User: How does a small helical binder grip a site where oily and aromatic side chains lie among charges, amides and exposed loop backbone? The target is a cupin type-2 domain-containing protein from Sulfolobaceae.

Target sequence: MDYYLSNISKVEKQKVPIKGSKGAYIQWLVTKNEGAHYAVRRFTLEPNGVIPMHTHKYQETVVIVKGKCKVCVADKTYELKDGDYIFIDGGVKHAFVNYDKELEFFCIIDYPDDMSIQTIDEKCD

Starting minibinder: NKLVDYFEKVKGKFSKEVVKLLSKNIKFVEKEVEEIKEGKDEYVYEMTLQEARKFFQMLLNKFEDELTKEQKELLKELKELKLEYIEEAFQ

The predicted pose of the binder on its target:
């Protein structure tokens, strides 16, 4: 496949599978199945949506395009809003806790040999 | 496996471009299944299912104007066989 042109509205949302996730949805836009060495994903979190603390060996970059949320990363907590972005290296624990409005962000990840995810029983306060 | 057998049976119903994409994706499934069997990680399993669903949705969208009703049904059957193969690896 030389290229693939589409629209986000044609990609069905699926539930974020991380245990404890609430009101969190993912759309896979580009993956290794299209032949890429990375994935581009769109996340949508409902008001009060949560992706709990977790870690994985794959790297990710998150770009907030609508709304704002609390992000716990390593031992720090930040508020990110539209236009903010964060690179999270492999092995670094992180969580996303939405506020009272819809949140949308894009997430780009690589594909190391180990794609497993570990949940961490730690609150993102 | 049932996915490969069915693909070989029905691939003649599709254009060369569609067959090329399906063939590549189906070859890829053995690597995906090996990773699931070895690690038994539920999130690798769930992501693999989600990516597979996305791939078949992409095919239906990309070839919307050329696919007949019959061809769309064959793609849905291939998708279900791939999902089943992935699910069996996690069991």
């Amino acid at each position: 496949m030389d290229y693939y042109l589409s629209n986000i509205s044609k990609v069905e949302k699926q539930k974020v599978p991380i245990k404890g996730s609430k009101g969190a949805y993912i759309q896979w836009l580009v993956t290794k199945n299209e032949g890429a060495h990375y994935a581009v994903r769109r996340f949508t979190l409902e008001p009060n949506g949560v992706i709990p603390m977790h870690t994985h060996k794959y790297q990710e970059t998150v770009v907030i395009v609508k709304g704002k949320c609390k992000v716990c990363v390593a031992d720090k907590t930040y508020e990110l809003k539209d236009g903010d972005y964060i690179f999270i290296d492999g092995g670094v624990k992180h969580a996303f806790v939405n506020y009272d409005k819809e949140l949308e962000f894009f997430c780009i990840i690589d594909y190391p040999d180990d794609m497993s995810i570990q949940t961490i029983d730690e609150k993102c306060d | 496996n049932k996915l490969v057998d069915y693909f070989e049976k029905v691939k003649g119903k599709f254009s060369k471009e569609v067959v090329k994409l399906l063939s590549k994706n189906i070859k890829f499934v053995e690597k995906e299944v090996e990773e699931i069997k070895e690690g038994k990680d539920e999130y690798v399993y769930e992501m693999t299912l989600q990516e597979a669903r996305k791939f078949f949705q992409m095919l239906l969208n990309k070839f919307e104007d050329e696919l007949t009703k019959e061809q769309k049904e064959l793609l849905k059957e291939l998708k279900e066989l791939k999902l089943e193969y992935i699910e069996e690896a996690f069991q």

Expert: It has to cover the nonpolar patches while leaving buried polar groups with partners. Here the binder's third helix does most of that work, lying across the target's strand residue Trp28 and the surrounding loops. All structures and outcomes here come from a structural model, so they are plausible predictions that no measurement has verified. Each mutant is compared with the baseline, the best design up to that point.

User: Binder Tyr43 rests against the target's Pro17, Ile18, Ile117 and Thr119 and hydrogen-bonds to the Lys19 backbone. What does Tyr43→Gly do?

Expert: It underperforms in silico. Glycine only grazes Pro17. The ring probably matters because it spans two target loops, and glycine also tends to loosen a helix.

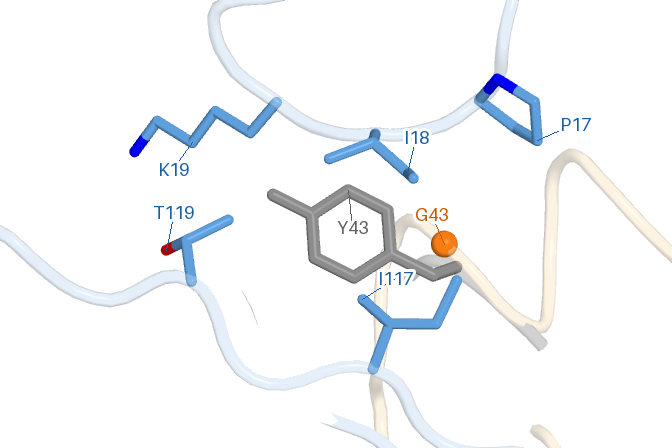
Tyr43→Gly beside target Pro17, Ile18, Lys19, Ile117 and Thr119, with the old side chain gray, the new one orange and target residues blue. The close-ups each come from a single predicted structure, whose polar contacts are dashed; the text goes by what most predictions agree on, which may be fewer bonds.

User: Gln91, at the binder's C-terminus, has no lasting contact with the target. What about Gln91→Asn?

Expert: The prediction is essentially unchanged. Asparagine also stays clear of the target, so shortening this amide seems immaterial.

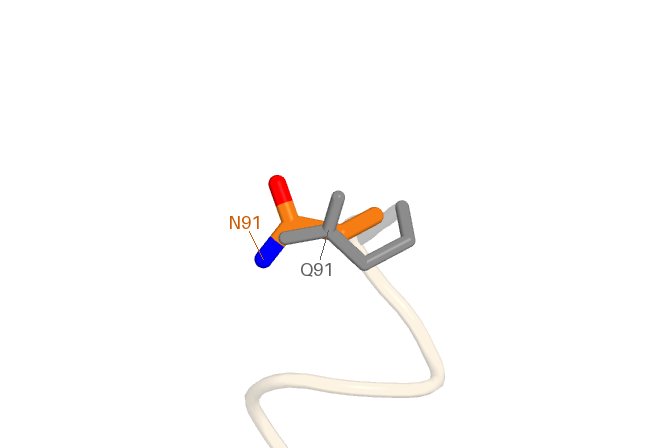
Gln91→Asn, with no target residue near enough to draw.

User: In the third helix, binder Gln50 lies against target Gln14 and Trp28, hydrogen-bonding with both and with the Lys15 backbone. How does Gln50→Asn fare?

Expert: It is expected to hurt badly. Asparagine keeps only its packing on Trp28, and binder Tyr43 loses its hold on target Ile18, Lys19 and Thr119, though it finds other partners. An amide one carbon shorter apparently cannot reach the same polar groups.

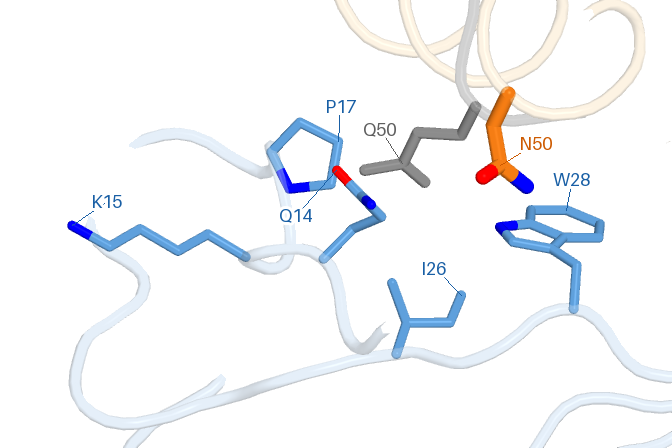
Gln50→Asn among target Gln14, Lys15 and Trp28.

User: Next door, binder Glu51 touches target Trp28 and Thr31, forms a salt bridge with Lys32, and hydrogen-bonds to Tyr111 and, through backbone, Asn33. And Glu51→Ile?

Expert: This mutant outperforms in silico and becomes the baseline. Isoleucine gives up the salt bridge and the Tyr111 bond but keeps the rest, while binder Met58 gains contact with target Glu34. A hydrocarbon probably suits the surface by Trp28 better than a carboxylate, which is costly to strip of water.

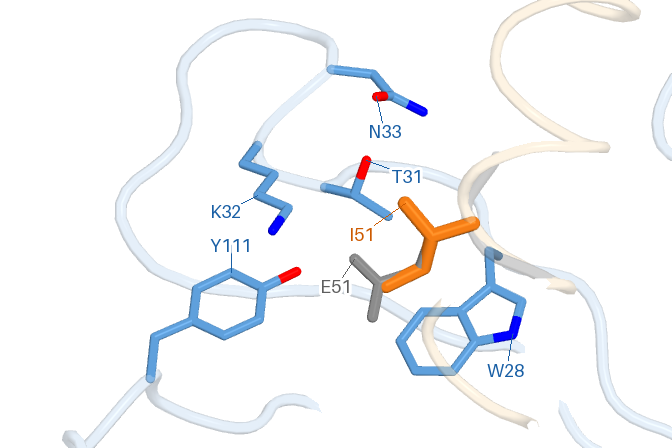
Glu51→Ile near target Trp28, Thr31, Lys32, Asn33 and Tyr111.

User: Farther along that helix, binder Met58 now sits against target Met1, Tyr4 and Glu34. What happens with Met58→Trp?

Expert: The replacement is expected to hurt. Tryptophan retains Met1 and Tyr4 but not Glu34, and the binder's Gln50 packing on target Trp28 and Ile51 bond to Asn33 disappear. The rigid ring may nudge the helix out of place where flexible methionine adapts.

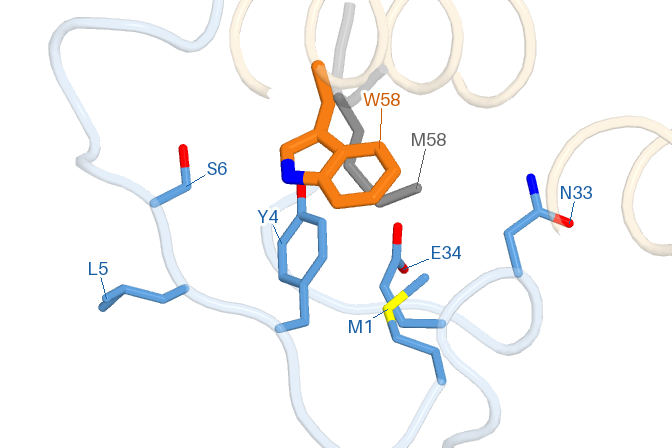
Met58→Trp beside target Met1, Tyr4 and Glu34.

User: Binder Lys54, in the same helix, leans on target Trp28 and Leu29, hydrogen-bonds to the Leu29 backbone and pairs with Glu34. What comes of Lys54→Ala?

Expert: It is expected to help, and the baseline now carries both Ile51 and Ala54. Alanine just brushes Trp28 and Asn33, while binder Arg53 settles against target Gln14 and binder Lys62 against target Met1. Perhaps a small, helix-favoring residue lets the surfaces fit better, and lysine's bonds never repaid the cost of confining a long, charged chain.

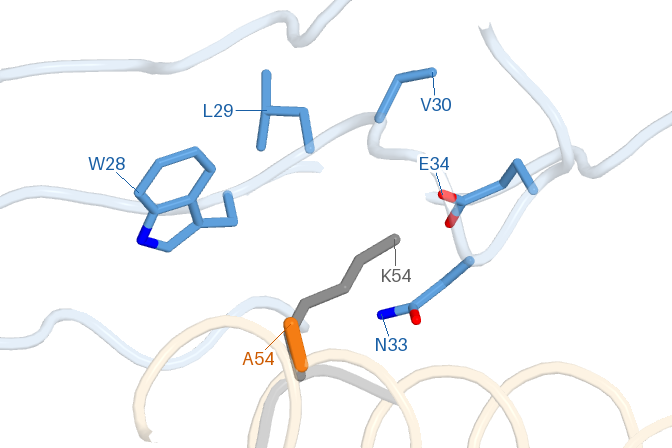
Lys54→Ala near target Trp28, Leu29, Asn33 and Glu34.

User: Val18, in the binder's second helix, makes no persistent target contact. What is predicted for Val18→Gln?

Expert: It underperforms by a wide margin in silico. Glutamine does not engage the target either, so the contacts offer no explanation. Valine may support the binder's own fold.

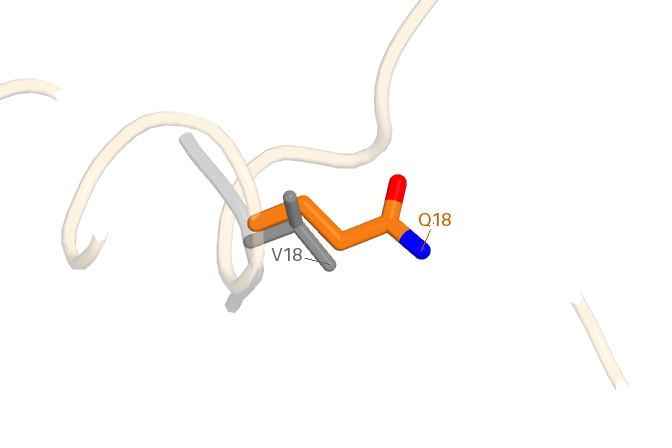
Val18→Gln, with no target residue close enough to show.

User: Binder Glu32, also in the second helix, forms a salt bridge with target Lys32. How about Glu32→Asp?

Expert: The mutant comes out about level, so glutamate stays. Aspartate makes the same salt bridge, presumably because the flexible lysine accommodates either length.

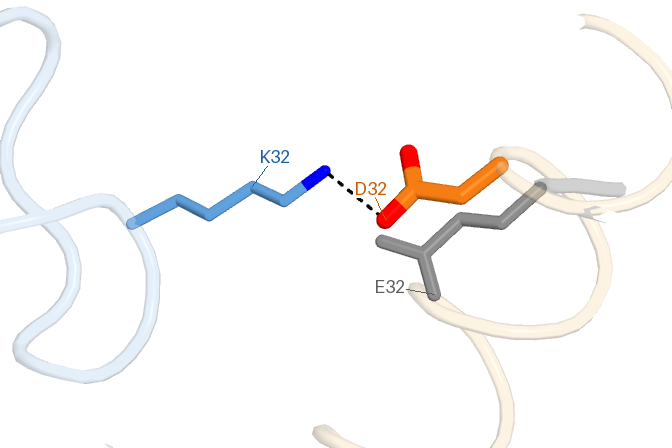
Glu32→Asp opposite target Lys32.

User: Back in the third helix, binder Met47 nestles against target Trp28 and Met115. What does Met47→Phe bring?

Expert: No clear change is expected, and methionine is retained. Phenylalanine keeps Trp28 and trades Met115 for Pro17 and Ile117. This nonpolar patch seems to accept either hydrophobic shape.

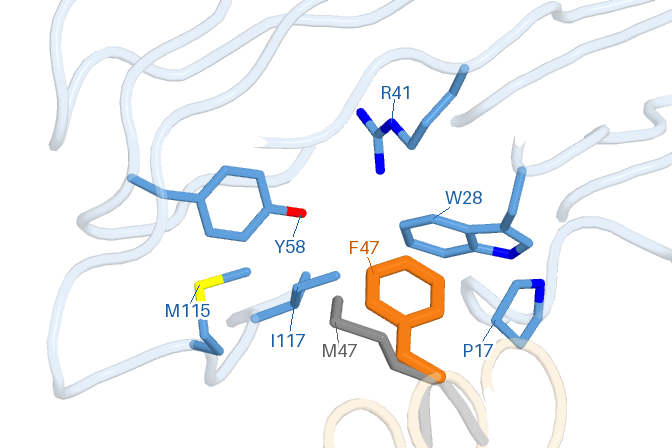
Met47→Phe among target Pro17, Trp28, Met115 and Ile117.

User: Binder Gln50 still bonds with target Gln14, Lys15 and Trp28. What about Gln50→Val?

Expert: In silico, it underperforms severely. Valine touches Gln14 and Trp28 but makes none of those hydrogen bonds, and binder Arg53 lets go of Gln14. A short hydrocarbon likely covers polar groups without satisfying them.

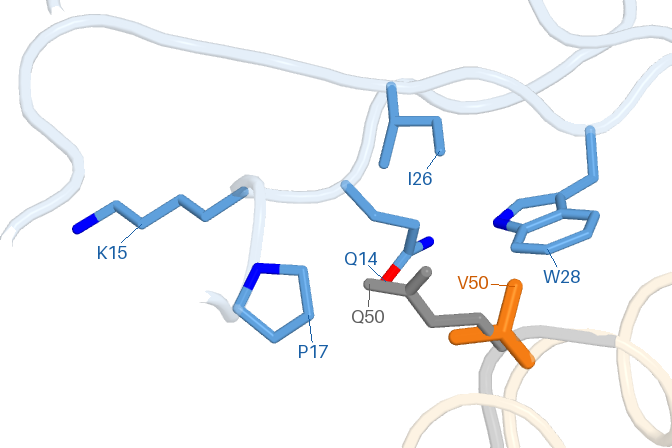
Gln50→Val beside target Gln14, Lys15 and Trp28.

User: Phe55, in the binder's third helix, lies against target Asn33. How does Phe55→His compare?

Expert: It is expected to hurt. Histidine keeps that contact and adds a hydrogen bond to target Glu34, but binder Ile51 loses its backbone bond with Asn33, and binder Met47 leaves target Met115. The larger, less polar phenyl ring may seat this region better.

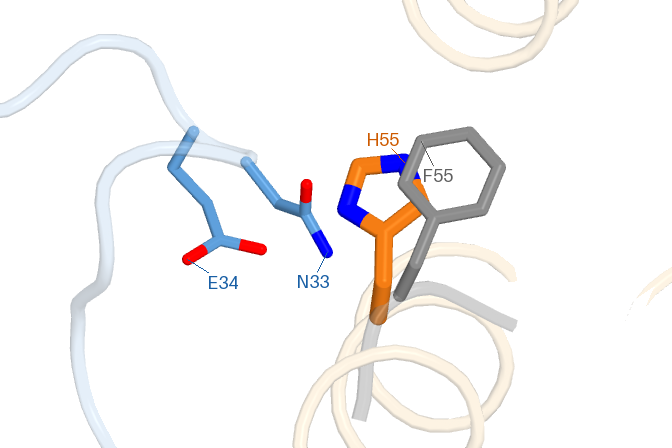
Phe55→His near target Asn33 and Glu34.

User: Binder Gln57, two residues on, only skims target Lys10. And Gln57→Glu?

Expert: It performs much like the baseline in silico and is not kept. Glutamate contacts target Val11 and Glu12 and hydrogen-bonds to the Glu12 backbone. It also brings two negative charges close together, which may cancel the gain.

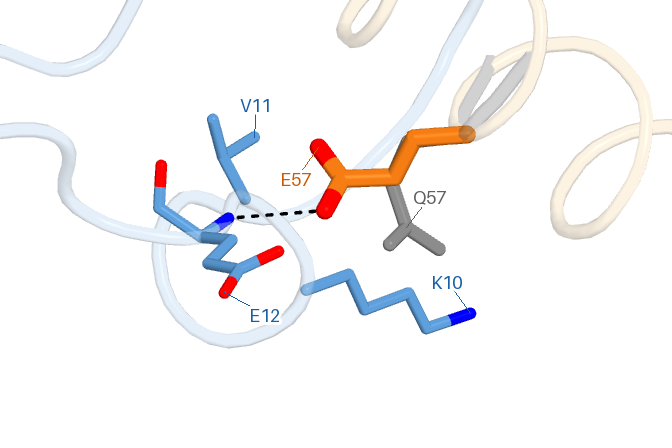
Gln57→Glu alongside target Lys10, Val11 and Glu12.

User: With Ile51 and Ala54 in the binder, its Gln50 has the same partners, target Gln14, Lys15 and Trp28. What does Gln50→Asn do in this setting?

Expert: Again it is expected to hurt greatly. This time asparagine touches and bonds to Gln14 but misses Lys15 and Trp28, and binder Arg53 loses Gln14. Taken together, the two asparagine mutants suggest that it can reach one side of this spot but cannot span it.

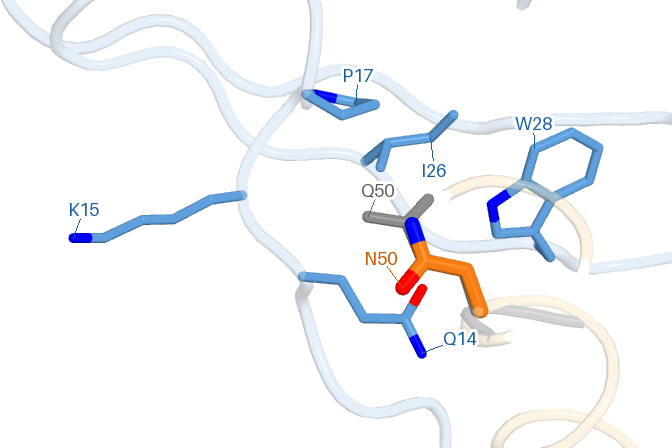
Gln50→Asn in the Ile51 and Ala54 background, near target Gln14, Lys15 and Trp28.

User: Returning to binder Phe55 and its contact with target Asn33, what follows from Phe55→Val?

Expert: The mutant underperforms heavily in silico. Valine still touches Asn33, but the binder's Ile51 bond to that residue goes, as does its Met58 contact with target Glu34. Valine probably fills too little space, and its branching near the backbone suits a helix poorly.

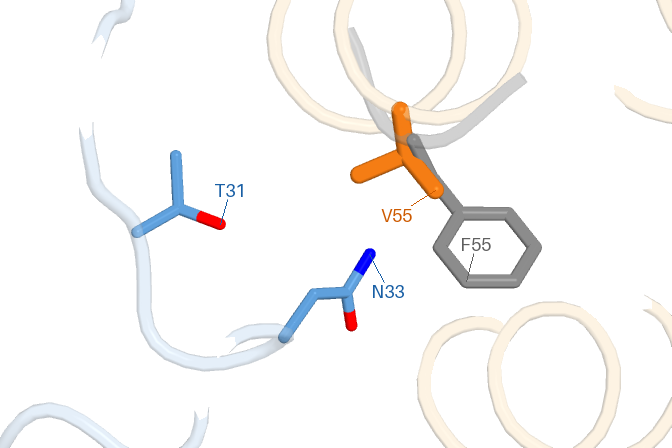
Phe55→Val beside target Thr31 and Asn33.

User: Binder Val18 has no stable partner on the target. What about Val18→Met?

Expert: This is expected to hurt a great deal. Methionine finds no partner either, yet contacts shift elsewhere, with binder Ile51 and Arg53 losing their bonds to target Asn33 and Gln14. Since polar glutamine and nonpolar methionine both fare badly, valine's compact shape may be what the binder's helices need to fit together.

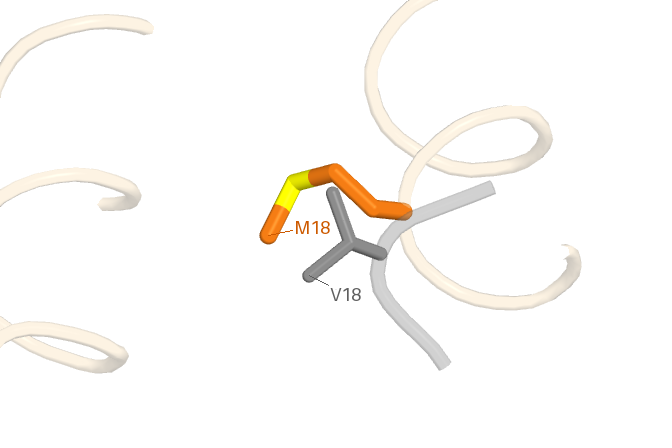
Val18→Met, with no target residue within drawing range.

User: Glu35, in the binder's second helix, also lacks a regular target contact. How does Glu35→Asn turn out?

Expert: It is expected to make little difference, and the baseline stands. Asparagine forms no lasting contact, so the charge here appears dispensable.

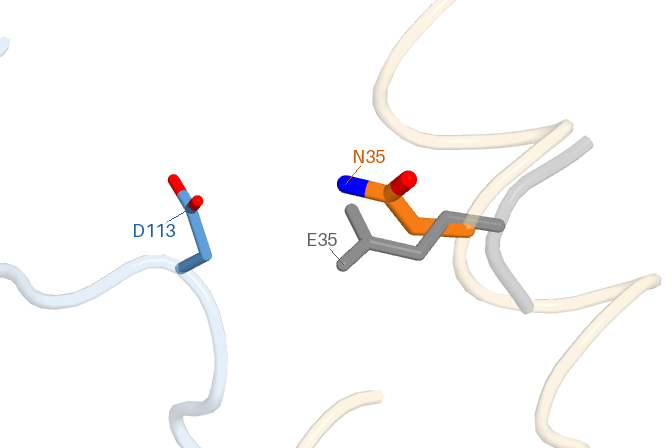
Glu35→Asn, with target Asp113 nearby.

User: And Phe55→Glu, at the binder position whose ring rests on target Asn33?

Expert: That mutant underperforms in silico. Glutamate maintains the contact, while binder Met58 moves from target Glu34 to Asn33. Every replacement here touches Asn33, so that contact alone does not explain the outcomes. Phenylalanine's nonpolar bulk is the likelier asset.

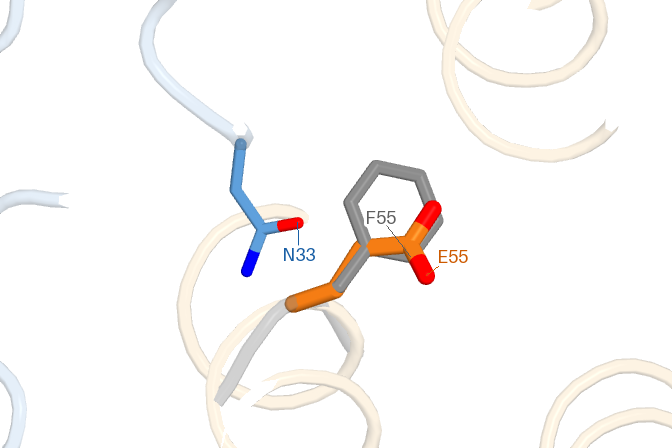
Phe55→Glu against target Asn33.

User: What does Gln50→Met do to the binder's links with target Gln14, Lys15 and Trp28?

Expert: It is expected to hurt, though less than asparagine or valine. Methionine lies against Gln14, Pro17 and Trp28 and preserves the backbone hydrogen bond with Gln14, but those to Lys15 and Trp28 vanish. Its similar length probably recovers the packing without replacing the amide's chemistry.

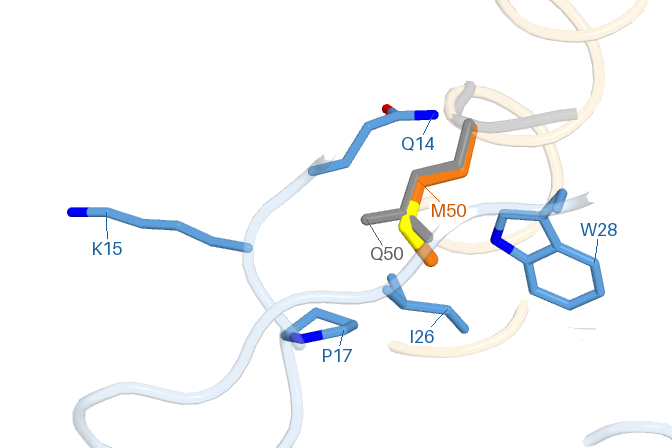
Gln50→Met among target Gln14, Lys15, Pro17 and Trp28.

User: And Gln50→Thr, putting a hydroxyl where the binder's amide meets target Lys15 and Trp28?

Expert: It underperforms sharply in silico. Threonine hydrogen-bonds to Trp28 and keeps the backbone bond with Gln14, but loses the Lys15 bond and the packing on Trp28. Binder Tyr43 and Arg53 also lose their bonds to target Lys19 and Gln14. Polarity without reach seems insufficient.

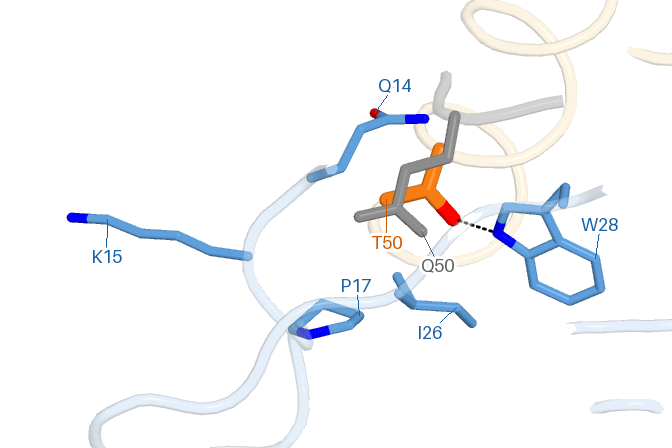
Gln50→Thr near target Gln14, Lys15 and Trp28.

User: Which design comes out best overall?

Expert: The one carrying Glu51→Ile and Lys54→Ala. It outperforms the starting binder in silico, and its interface is predicted with confidence.

Final sequence: NKLVDYFEKVKGKFSKEVVKLLSKNIKFVEKEVEEIKEGKDEYVYEMTLQIARAFFQMLLNKFEDELTKEQKELLKELKELKLEYIEEAFQ

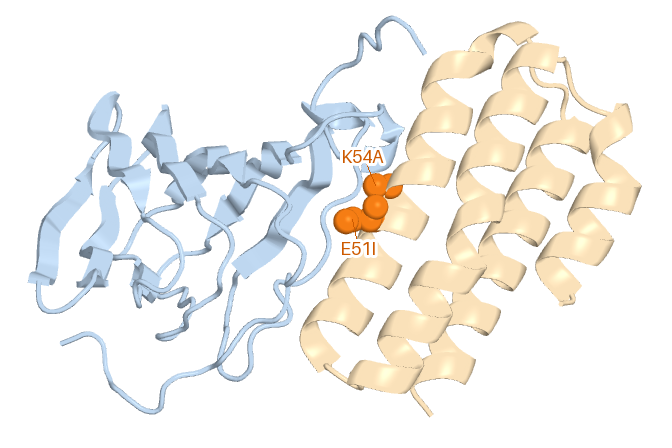
The whole final complex, with the target pale blue, the binder pale orange and the changed side chains, Ile51 and Ala54, as orange spheres.

User: So what does this target want from a binder?

Expert: The predictions favor a helix laid across target Trp28, with glutamine at binder position 50. That residue appears to need both length and an amide, since no replacement tried there reaches the target's Lys15 backbone. Around it, they favor Tyr43 spanning the target loops at Pro17 and Ile117, methionine or phenylalanine at 47, hydrophobic isoleucine at 51 and small alanine at 54. Farther along, binder Phe55 suits target Asn33, and flexible Met58 suits target Met1 and Tyr4.

They disfavor short side chains at binder position 50, glycine at 43, smaller or polar residues at 55, tryptophan at 58, and longer residues in place of Val18, even though it lies off the interface. Positions 32, 35, 57 and 91 tolerate the modest changes tried. Salt bridges are not automatically worth keeping: both replacements expected to help remove a charged side chain from beside target Trp28, and a salt bridge with it.